# Designing a minibinder for a Kineosporiaceae condensation domain protein

An exposed β-strand poses a double problem for a binder: its backbone needs hydrogen-bond partners, while the greasy and charged side chains around it need suitable neighbours. Here a 70-residue minibinder meets such a strand, and the helices beside it, on a condensation domain-containing protein from Kineosporiaceae. All structures and binding outcomes below are computed, not measured.

Target sequence: MGSESLPLWSVTLTVAGEAVDVCEVRAALDRLLAQHPFLSSVRYSATRAELRYWDEARDVDDAAAMALRLWPEHRVSAGLPAWSVAGLEVVDRATVEHRAQATGRHRRGLSARRPRTLDLIGDIAPW

Starting binder: QPSAKRIRYGDVEIEIYPAKPTYLKLWFDEDGMAYLEIESEDERLEFSFDASDPSEFLEFFEALLEALRR

In silico complex, binder last:
Amino acid sequence: MGSESLPLWSVTLTVAGEAVDVCEVRAALDRLLAQHPFLSSVRYSATRAELRYWDEARDVDDAAAMALRLWPEHRVSAGLPAWSVAGLEVVDRATVEHRAQATGRHRRGLSARRPRTLDLIGDIAPW
Amino acid sequence: QPSAKRIRYGDVEIEIYPAKPTYLKLWFDEDGMAYLEIESEDERLEFSFDASDPSEFLEFFEALLEALRR
């Protein structure tokens, strides 16, 4: 009898398309976060958005497939623009933590906190 | 027991090995190219594709993900 927790993956989905009023983009992203409060950060402009979140998945391909499957559904429910996938990155947790150390951004974060302090939870900002 | 699988898009053929990947990155540039990086413990594979039809390429990419699951 086995019990197991699934690995964590950092998923970054980038979508892009024709320009839309930035205020409308922000309002739609606010709705998206309200529906899915597990997003780590969102960056946006009138033509693009970058969505970053943690996903528990068996492997990298499951995390990638879920991101592509869920985007059309989330876009419609939140009223986001009809933008298409411009990029997708799926990275294991250890690599994300290593990258954060390598940038030196977390040098002062030698405290016991996890290395994702820079992205802060639920953050939406323009680029 | 899983054997290597081959899938093709345009002039590029990808051979998939049994090792599970731990990293995946896909992105499109402004010139109609798509770039794909796949890493596992033993290998790093990098591909570029003529993806002037991004929707068609994403269908291929979803098929690639299906092949990786098996």

The binder's third strand pairs with target Ala86, Leu88 and Val90, and its helix lies against the target helix bearing Asp61, Ala65 and Leu68. Each step modifies the incumbent, the best design so far. Target residues are labelled as such; all others belong to the binder.

## Step 1: T22Y + L58Q + E66A

Strand residue Thr22 grazes target Trp9, Val60, Val90 and Asp92. In the helix, Leu58 brushes target Val85, and Glu66 has no lasting contact. The variant ranks far lower, with no reliable binding pose. A polar glutamine may suit the greasy surroundings of position 58 poorly, but the three effects cannot be separated.

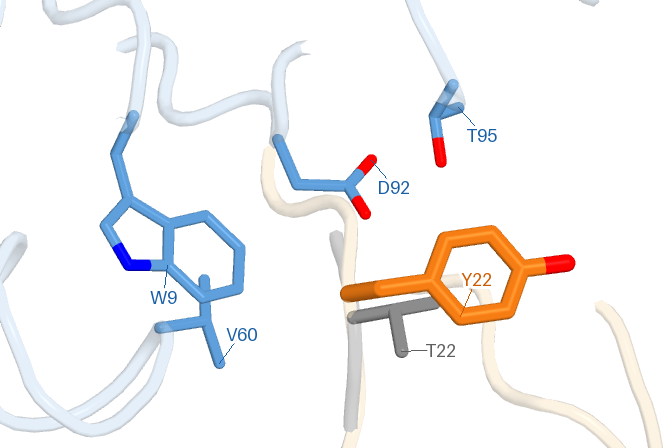
T22Y near target Trp9, Val60, Asp92 and Thr95, with the old side chain gray, the new one orange and target residues blue. Here and below, any dashes link polar atoms that lie close in one sampled model; a bond that most other predictions lack is treated as absent in the text.

## Step 2: M33T + E43D + L65V

Met33 and Glu43, on other strands, make no steady target contact, whereas helix residue Leu65 rests on target Asp61, Ala64 and Ala65. The modelled interface deteriorates. Val65 keeps those partners, and Leu24 even gains target Val60, so the contacts do not explain the decline.

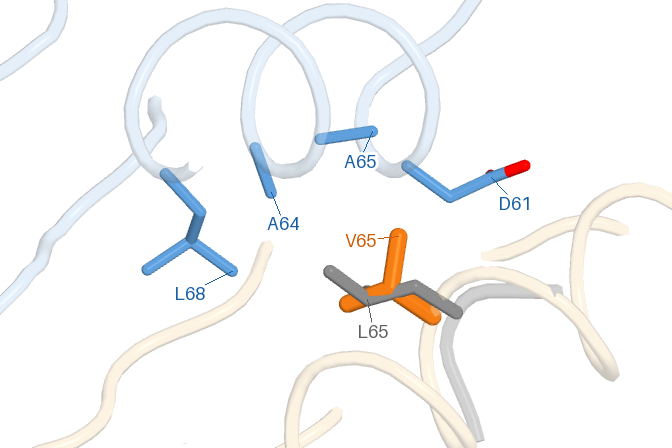
L65V beside target Asp61, Ala64, Ala65 and Leu68.

## Step 3: K25L + L26A + L65Y + L68M

Lys25 lies against target Glu89, and Leu26 pairs through its backbone with target Leu88. Leu65 and Leu68 share target Asp61. This design is less likely to bind, by the model. Ala26 keeps the backbone bond, but the pose shifts: Tyr65 moves to target Ala65, Leu68 and Arg69, and the salt bridge from binder Arg69 to target Asp62 disappears. The bulky ring may displace the helix.

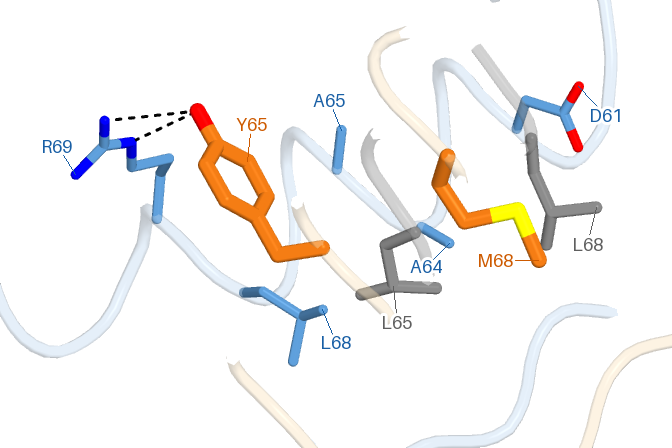
L65Y + L68M with target Asp61, Ala64, Ala65, Leu68 and Arg69, the old binder superimposed on the new pose.

## Step 4: T22Y + L26A + F61V

Thr22 touches the target only lightly, Leu26 bonds to target Leu88, and Phe61 in the helix presses on target Leu68. The modelled interface improves, and this design becomes the incumbent.

Tyr22 packs against target Asp92 and forms a backbone hydrogen bond with it, extending the strand pairing. Ala26 retains its bond, while Val61 only skims target Leu68 and Leu88. Tyr23 gains target Arg99, Pro54 gains target Ser84, and Phe57 replaces Phe28 against target Val85. Smaller side chains at 26 and 61 may let the binder settle differently, though no substitution earns the credit alone.

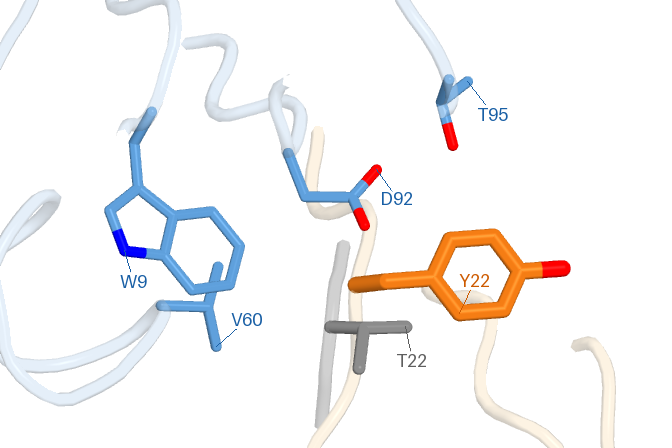
T22Y among target Trp9, Val60, Asp92 and Thr95.

## Step 5: L58Q + E62M + L68F

Along the helix, Leu58 now rests on target Leu68, Glu62 grazes that residue, and binder Leu68 meets target Asp61. Binding becomes far less likely, by the model. Met62 picks up target Leu68 and Phe68 stays on target Asp61, but Gln58 merely brushes target Val85. This second setback involving L58Q suggests that the position needs nonpolar packing.

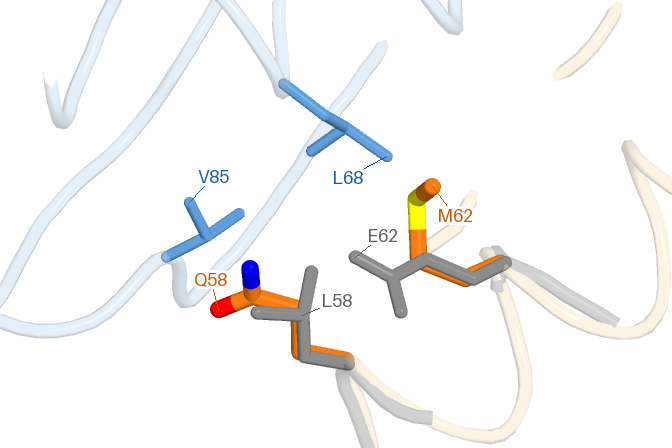
L58Q + E62M near target Leu68 and Val85.

## Step 6: Y22K + F28L + L65V + R69K

Tyr22 and Phe28 bond to and pack against target Asp92 and Ala86, respectively. Leu65 sits on the target helix, and Arg69 forms a salt bridge with target Asp62. The ranking is essentially unchanged, so the incumbent stays. Lys22 and Leu28 preserve both backbone bonds, while Val65 loses target Ala64 and Lys69 trades the salt bridge for packing on target Asp61. Neither aromatic ring appears essential, plausibly because the main chain does the pairing.

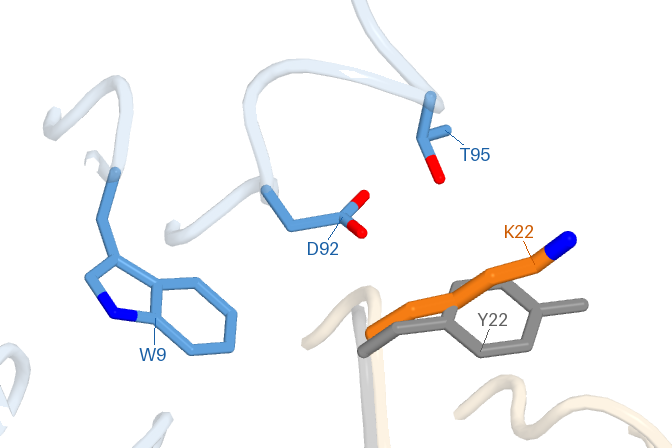
Y22K beside target Trp9, Asp92 and Thr95.

## Step 7: P21I + L24Q + W27F + L68K

Loop residue Pro21 touches target Val60, Leu24 pairs with target Val90, Trp27 skims target Ala86 and Gly87, and Leu68 leans on target Asp61. The variant ranks far lower, and the model cannot place it confidently. Replacing two interface leucines with polar residues may remove needed hydrophobic surface.

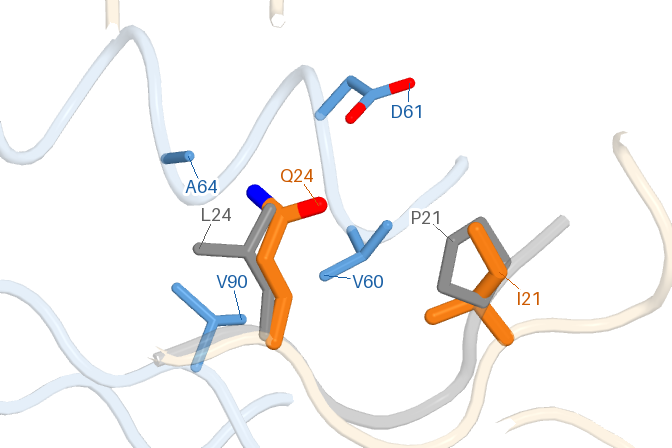
L24Q + P21I near target Val60, Asp61, Ala64 and Val90.

## Step 8: Y22K + Y23K + F57M

Tyr22 pairs with target Asp92. Tyr23 hydrogen-bonds to target Glu89 and lies across it and target Val91 and Arg99, while Phe57 covers target Val85 and Ala86. The modelled interface deteriorates. Lys23 forms a salt bridge with target Glu89 but brings positive charge close to target Arg99, and Met57 loses target Val85. Since Y22K was tolerated in step 6, repulsion at 23 or thinner packing at 57 is the likelier cause.

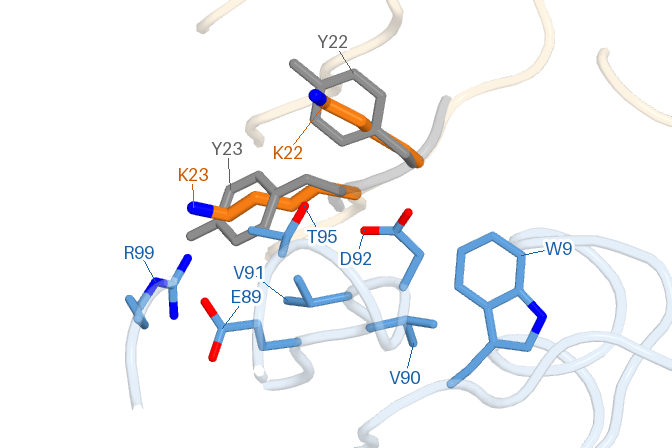
Y23K + Y22K with target Trp9, Glu89, Val90, Val91, Asp92, Thr95 and Arg99.

## Step 9: F28A + L65I + L68Y + R69H

Phe28 holds target Ala86, while Leu65, Leu68 and Arg69 face the target helix around its Asp61 and Asp62. The design is much less likely to bind, by the model, and has no dependable pose. Trimming the strand's end while reshaping the helix face may disturb both contact areas at once.

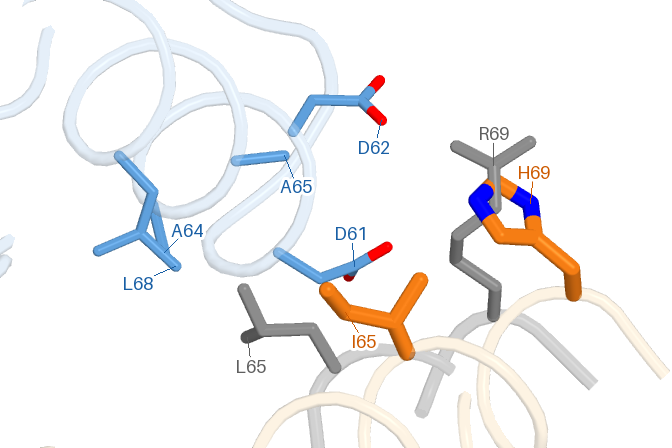
L65I + R69H superimposed on the incumbent's pose, with target Asp61, Asp62, Ala64, Ala65 and Leu68.

## Step 10: K20R + K25E + L65K

Loop residue Lys20 grazes target Asp59, Lys25 lies on target Glu89, and Leu65 covers target Asp61, Ala64 and Ala65. The ranking falls sharply, and no convincing complex emerges. Glu25 would put acid beside acid, and Lys65 would bring charge onto the target's alanines; either could be costly.

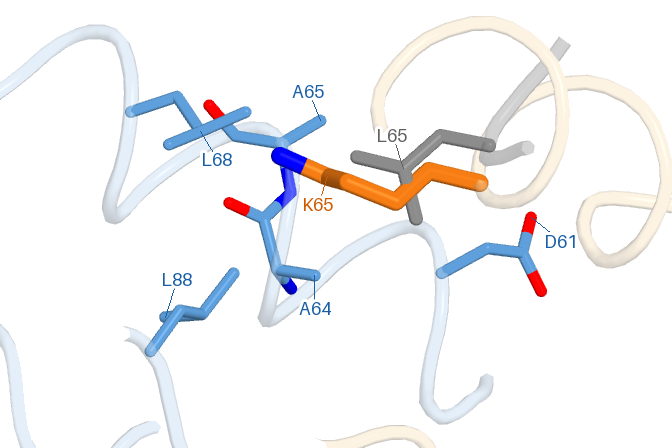
L65K overlaid on the incumbent's pose, with target Asp61, Ala64, Ala65, Leu68 and Leu88.

## Step 11: Y22K + A26G + L58Y + L68W

Tyr22 and Ala26 pair with target Asp92 and Leu88; Leu58 and Leu68 pack against target Leu68 and Asp61, respectively. This variant ranks far below the incumbent, its placement uncertain. Glycine tends to destabilize strands, and the two large rings may crowd the helix face.

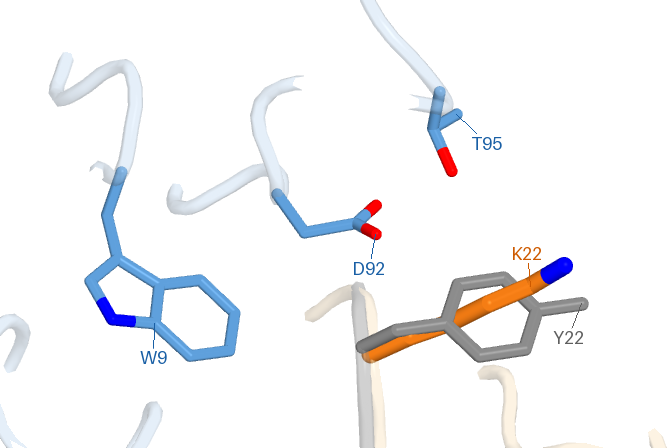
Y22K near target Trp9, Asp92 and Thr95.

## Step 12: K25R + A26S + L58Y + R69K

Lys25 and Ala26 meet target Glu89 and Leu88, Leu58 touches target Leu68, and Arg69 bridges to target Asp62. By the model, binding is far less likely, and no pose is trustworthy. L58Y recurs here, hinting that tyrosine fits poorly, although a polar serine at 26 could also contribute.

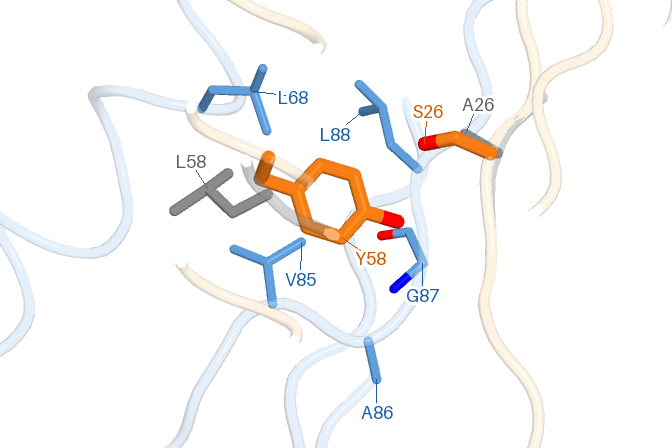
L58Y + A26S with target Leu68, Val85, Ala86, Gly87 and Leu88.

## Step 13: P21Y + K25Y + F28V + F57V

Pro21 contacts target Val60, and Lys25 target Glu89. Phe28 and Phe57 both cover target Ala86, the latter also reaching target Val85. The modelled interface deteriorates severely, leaving no credible pose. Shrinking both phenylalanines may leave this nonpolar patch underpacked.

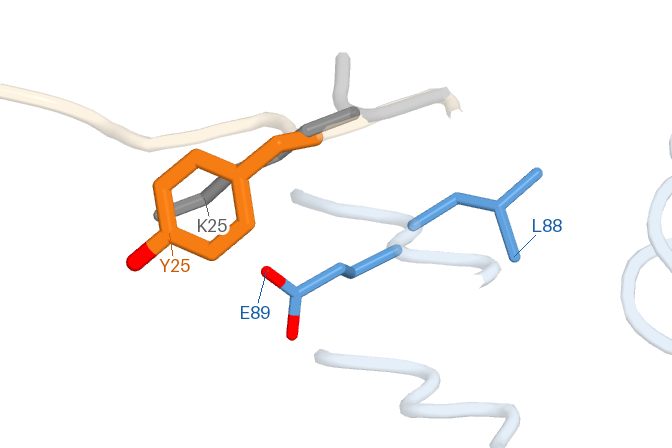
K25Y placed on the incumbent's pose, beside target Leu88 and Glu89.

## Step 14: Y23D + L24M + F57T

Tyr23 spans target Glu89, Val91 and Arg99, Leu24 pairs with target Val90, and Phe57 rests on target Val85 and Ala86. The design ranks much lower and cannot be positioned reliably. Asp23 could repel target Glu89, and threonine offers little of phenylalanine's hydrophobic surface.

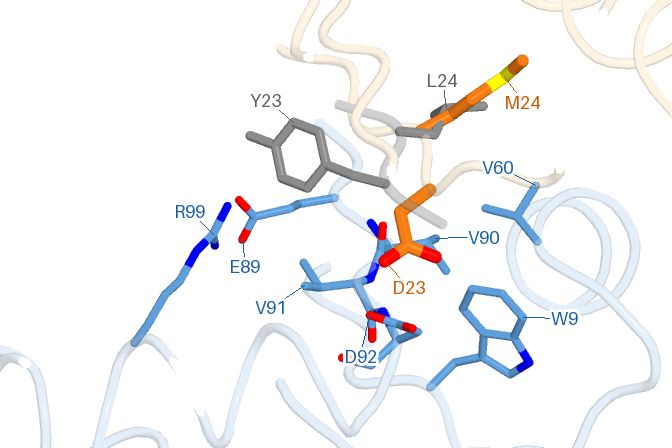
Y23D + L24M laid over the incumbent's pose, with target Trp9, Val60, Glu89, Val90, Val91, Asp92 and Arg99.

## Step 15: F28L + A51V + L65V

Phe28 engages target Ala86, loop residue Ala51 has no steady contact, and Leu65 lies on target Asp61, Ala64 and Ala65. Binding is about as likely as before, by the model, and the incumbent stands. Leu28 keeps the backbone bond, and Val65 keeps both alanines. As in step 6, smaller aliphatic residues seem acceptable here.

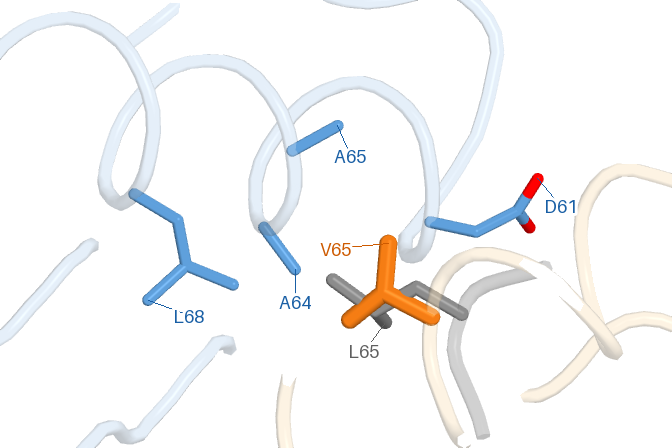
L65V against target Asp61, Ala64, Ala65 and Leu68.

## Step 16: Y23F + F28M + P54A + V61A

Tyr23 hydrogen-bonds to target Glu89, Phe28 engages target Ala86, Pro54 touches target Ser84, and Val61 skims target Leu68 and Leu88. The modelled interface deteriorates markedly. Phe23 keeps the packing but lacks the hydroxyl for the hydrogen bond. Met28 retains only backbone pairing, and both alanines make scant contact. These losses probably add up, despite a new salt bridge from Lys25 to target Glu89.

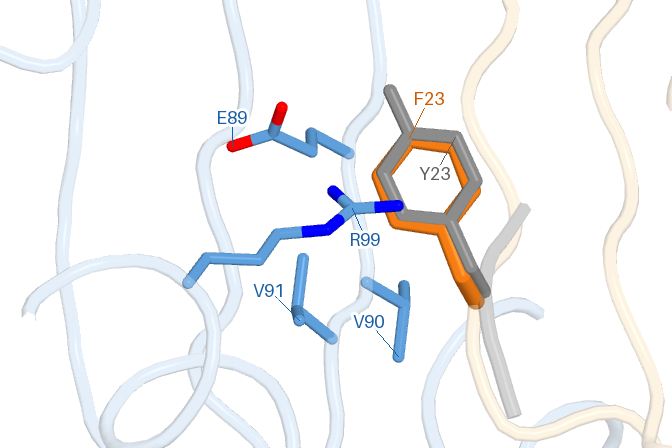
Y23F with target Glu89, Val90, Val91 and Arg99.

## Step 17: P21I + I38L + P54V + A67V

Pro21 rests on target Val60, and Pro54 on target Ser84. Ile38 in the fourth strand and Ala67 in the helix make no steady target contact. The variant ranks higher and becomes the incumbent.

Ile21 and Val54 keep the prolines' partners. Leu24 now also packs on target Val60, while Leu58 leaves target Leu68 and takes over target Val85 from Phe57. Better hydrophobic fit around target Val60 is a plausible reason, though Leu38 and Val67 could help indirectly through the binder's fold.

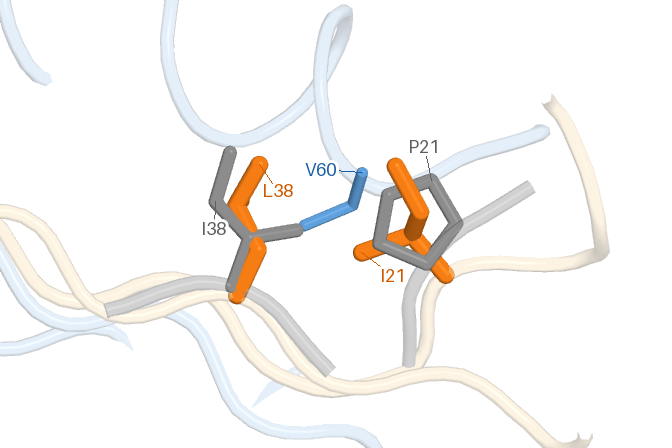
P21I + I38L, shown with target Val60.

## Step 18: L24V + F57V + L58N + L68A

Leu24 packs on target Val60 and pairs with target Val90. Phe57, Leu58 and Leu68 touch target Ala86, Val85 and Asp61, respectively. The design is far less likely to bind, by the model, which finds no firm pose. Each replacement is smaller or more polar, probably stripping away too much packing.

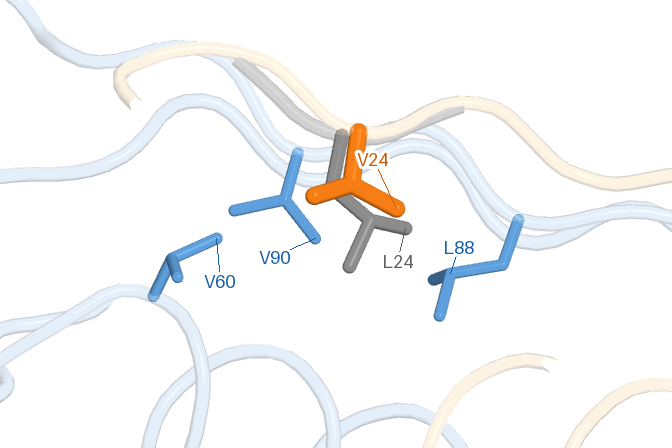
L24V near target Val60, Leu88 and Val90.

## Step 19: Q1S + P18V + R69K

Loop residues Gln1 and Pro18 have no lasting target contact, and Arg69 now only brushes target Asp61. The ranking holds about level, and the incumbent remains. The replacements are equally peripheral, which likely explains the lack of effect.

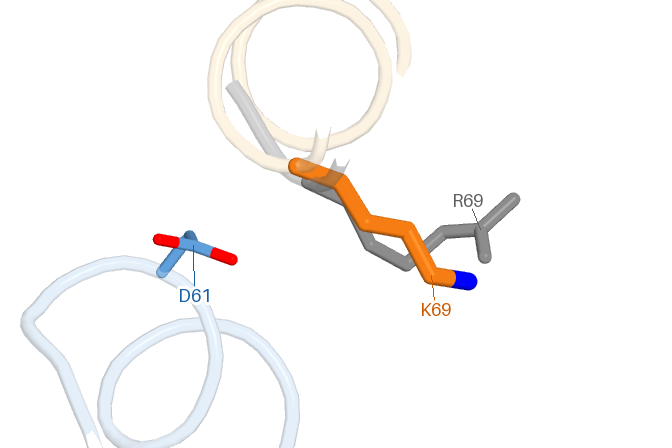
R69K beside target Asp61.

## What this target wants from a binder

The best design comes from step 17 and carries P21I + T22Y + L26A + I38L + P54V + F61V + A67V. It ranks far higher than the start, with a confidently predicted interface.

Final binder: QPSAKRIRYGDVEIEIYPAKIYYLKAWFDEDGMAYLELESEDERLEFSFDASDVSEFLEFVEALLEVLRR

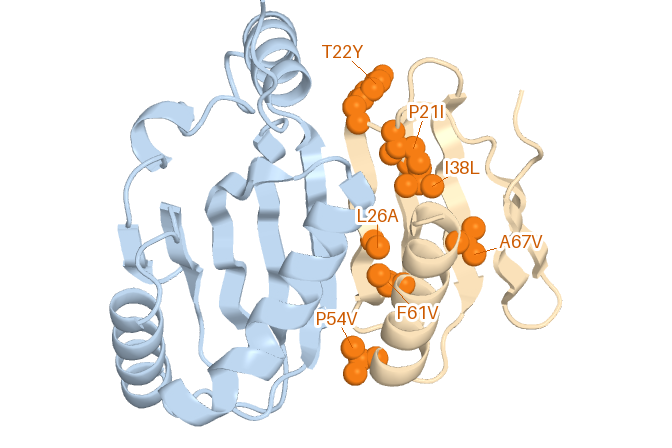
The final complex, with the target pale blue, the binder pale orange and side chains changed from the start as orange spheres.

The predictions favor a strand whose positions 22, 24, 26 and 28 pair with the backbone of target Asp92, Val90, Leu88 and Ala86. Tyrosine or lysine serves at 22, alanine at 26, and phenylalanine or leucine at 28. Tyrosine suits 23, where it can pack and hydrogen-bond without a charge between target Glu89 and Arg99. Lysine is favored at 25, beside target Glu89.

Around the strand, the model prefers nonpolar side chains: Ile21 and Leu24 on target Val60; Val54, Phe57 and Leu58 over target Ser84 to Ala86; and leucines at 65 and 68 against the target helix, with valine sometimes tolerated at 65. The best design also has a compact valine at 61, and it does without the original salt bridge from 69.

The predictions argue against charge at 23, acid at 25, glycine or serine at 26, smaller residues at 57, and polar or bulky aromatic replacements at 58, 65 and 68. Because every step combines substitutions, these preferences remain inferences.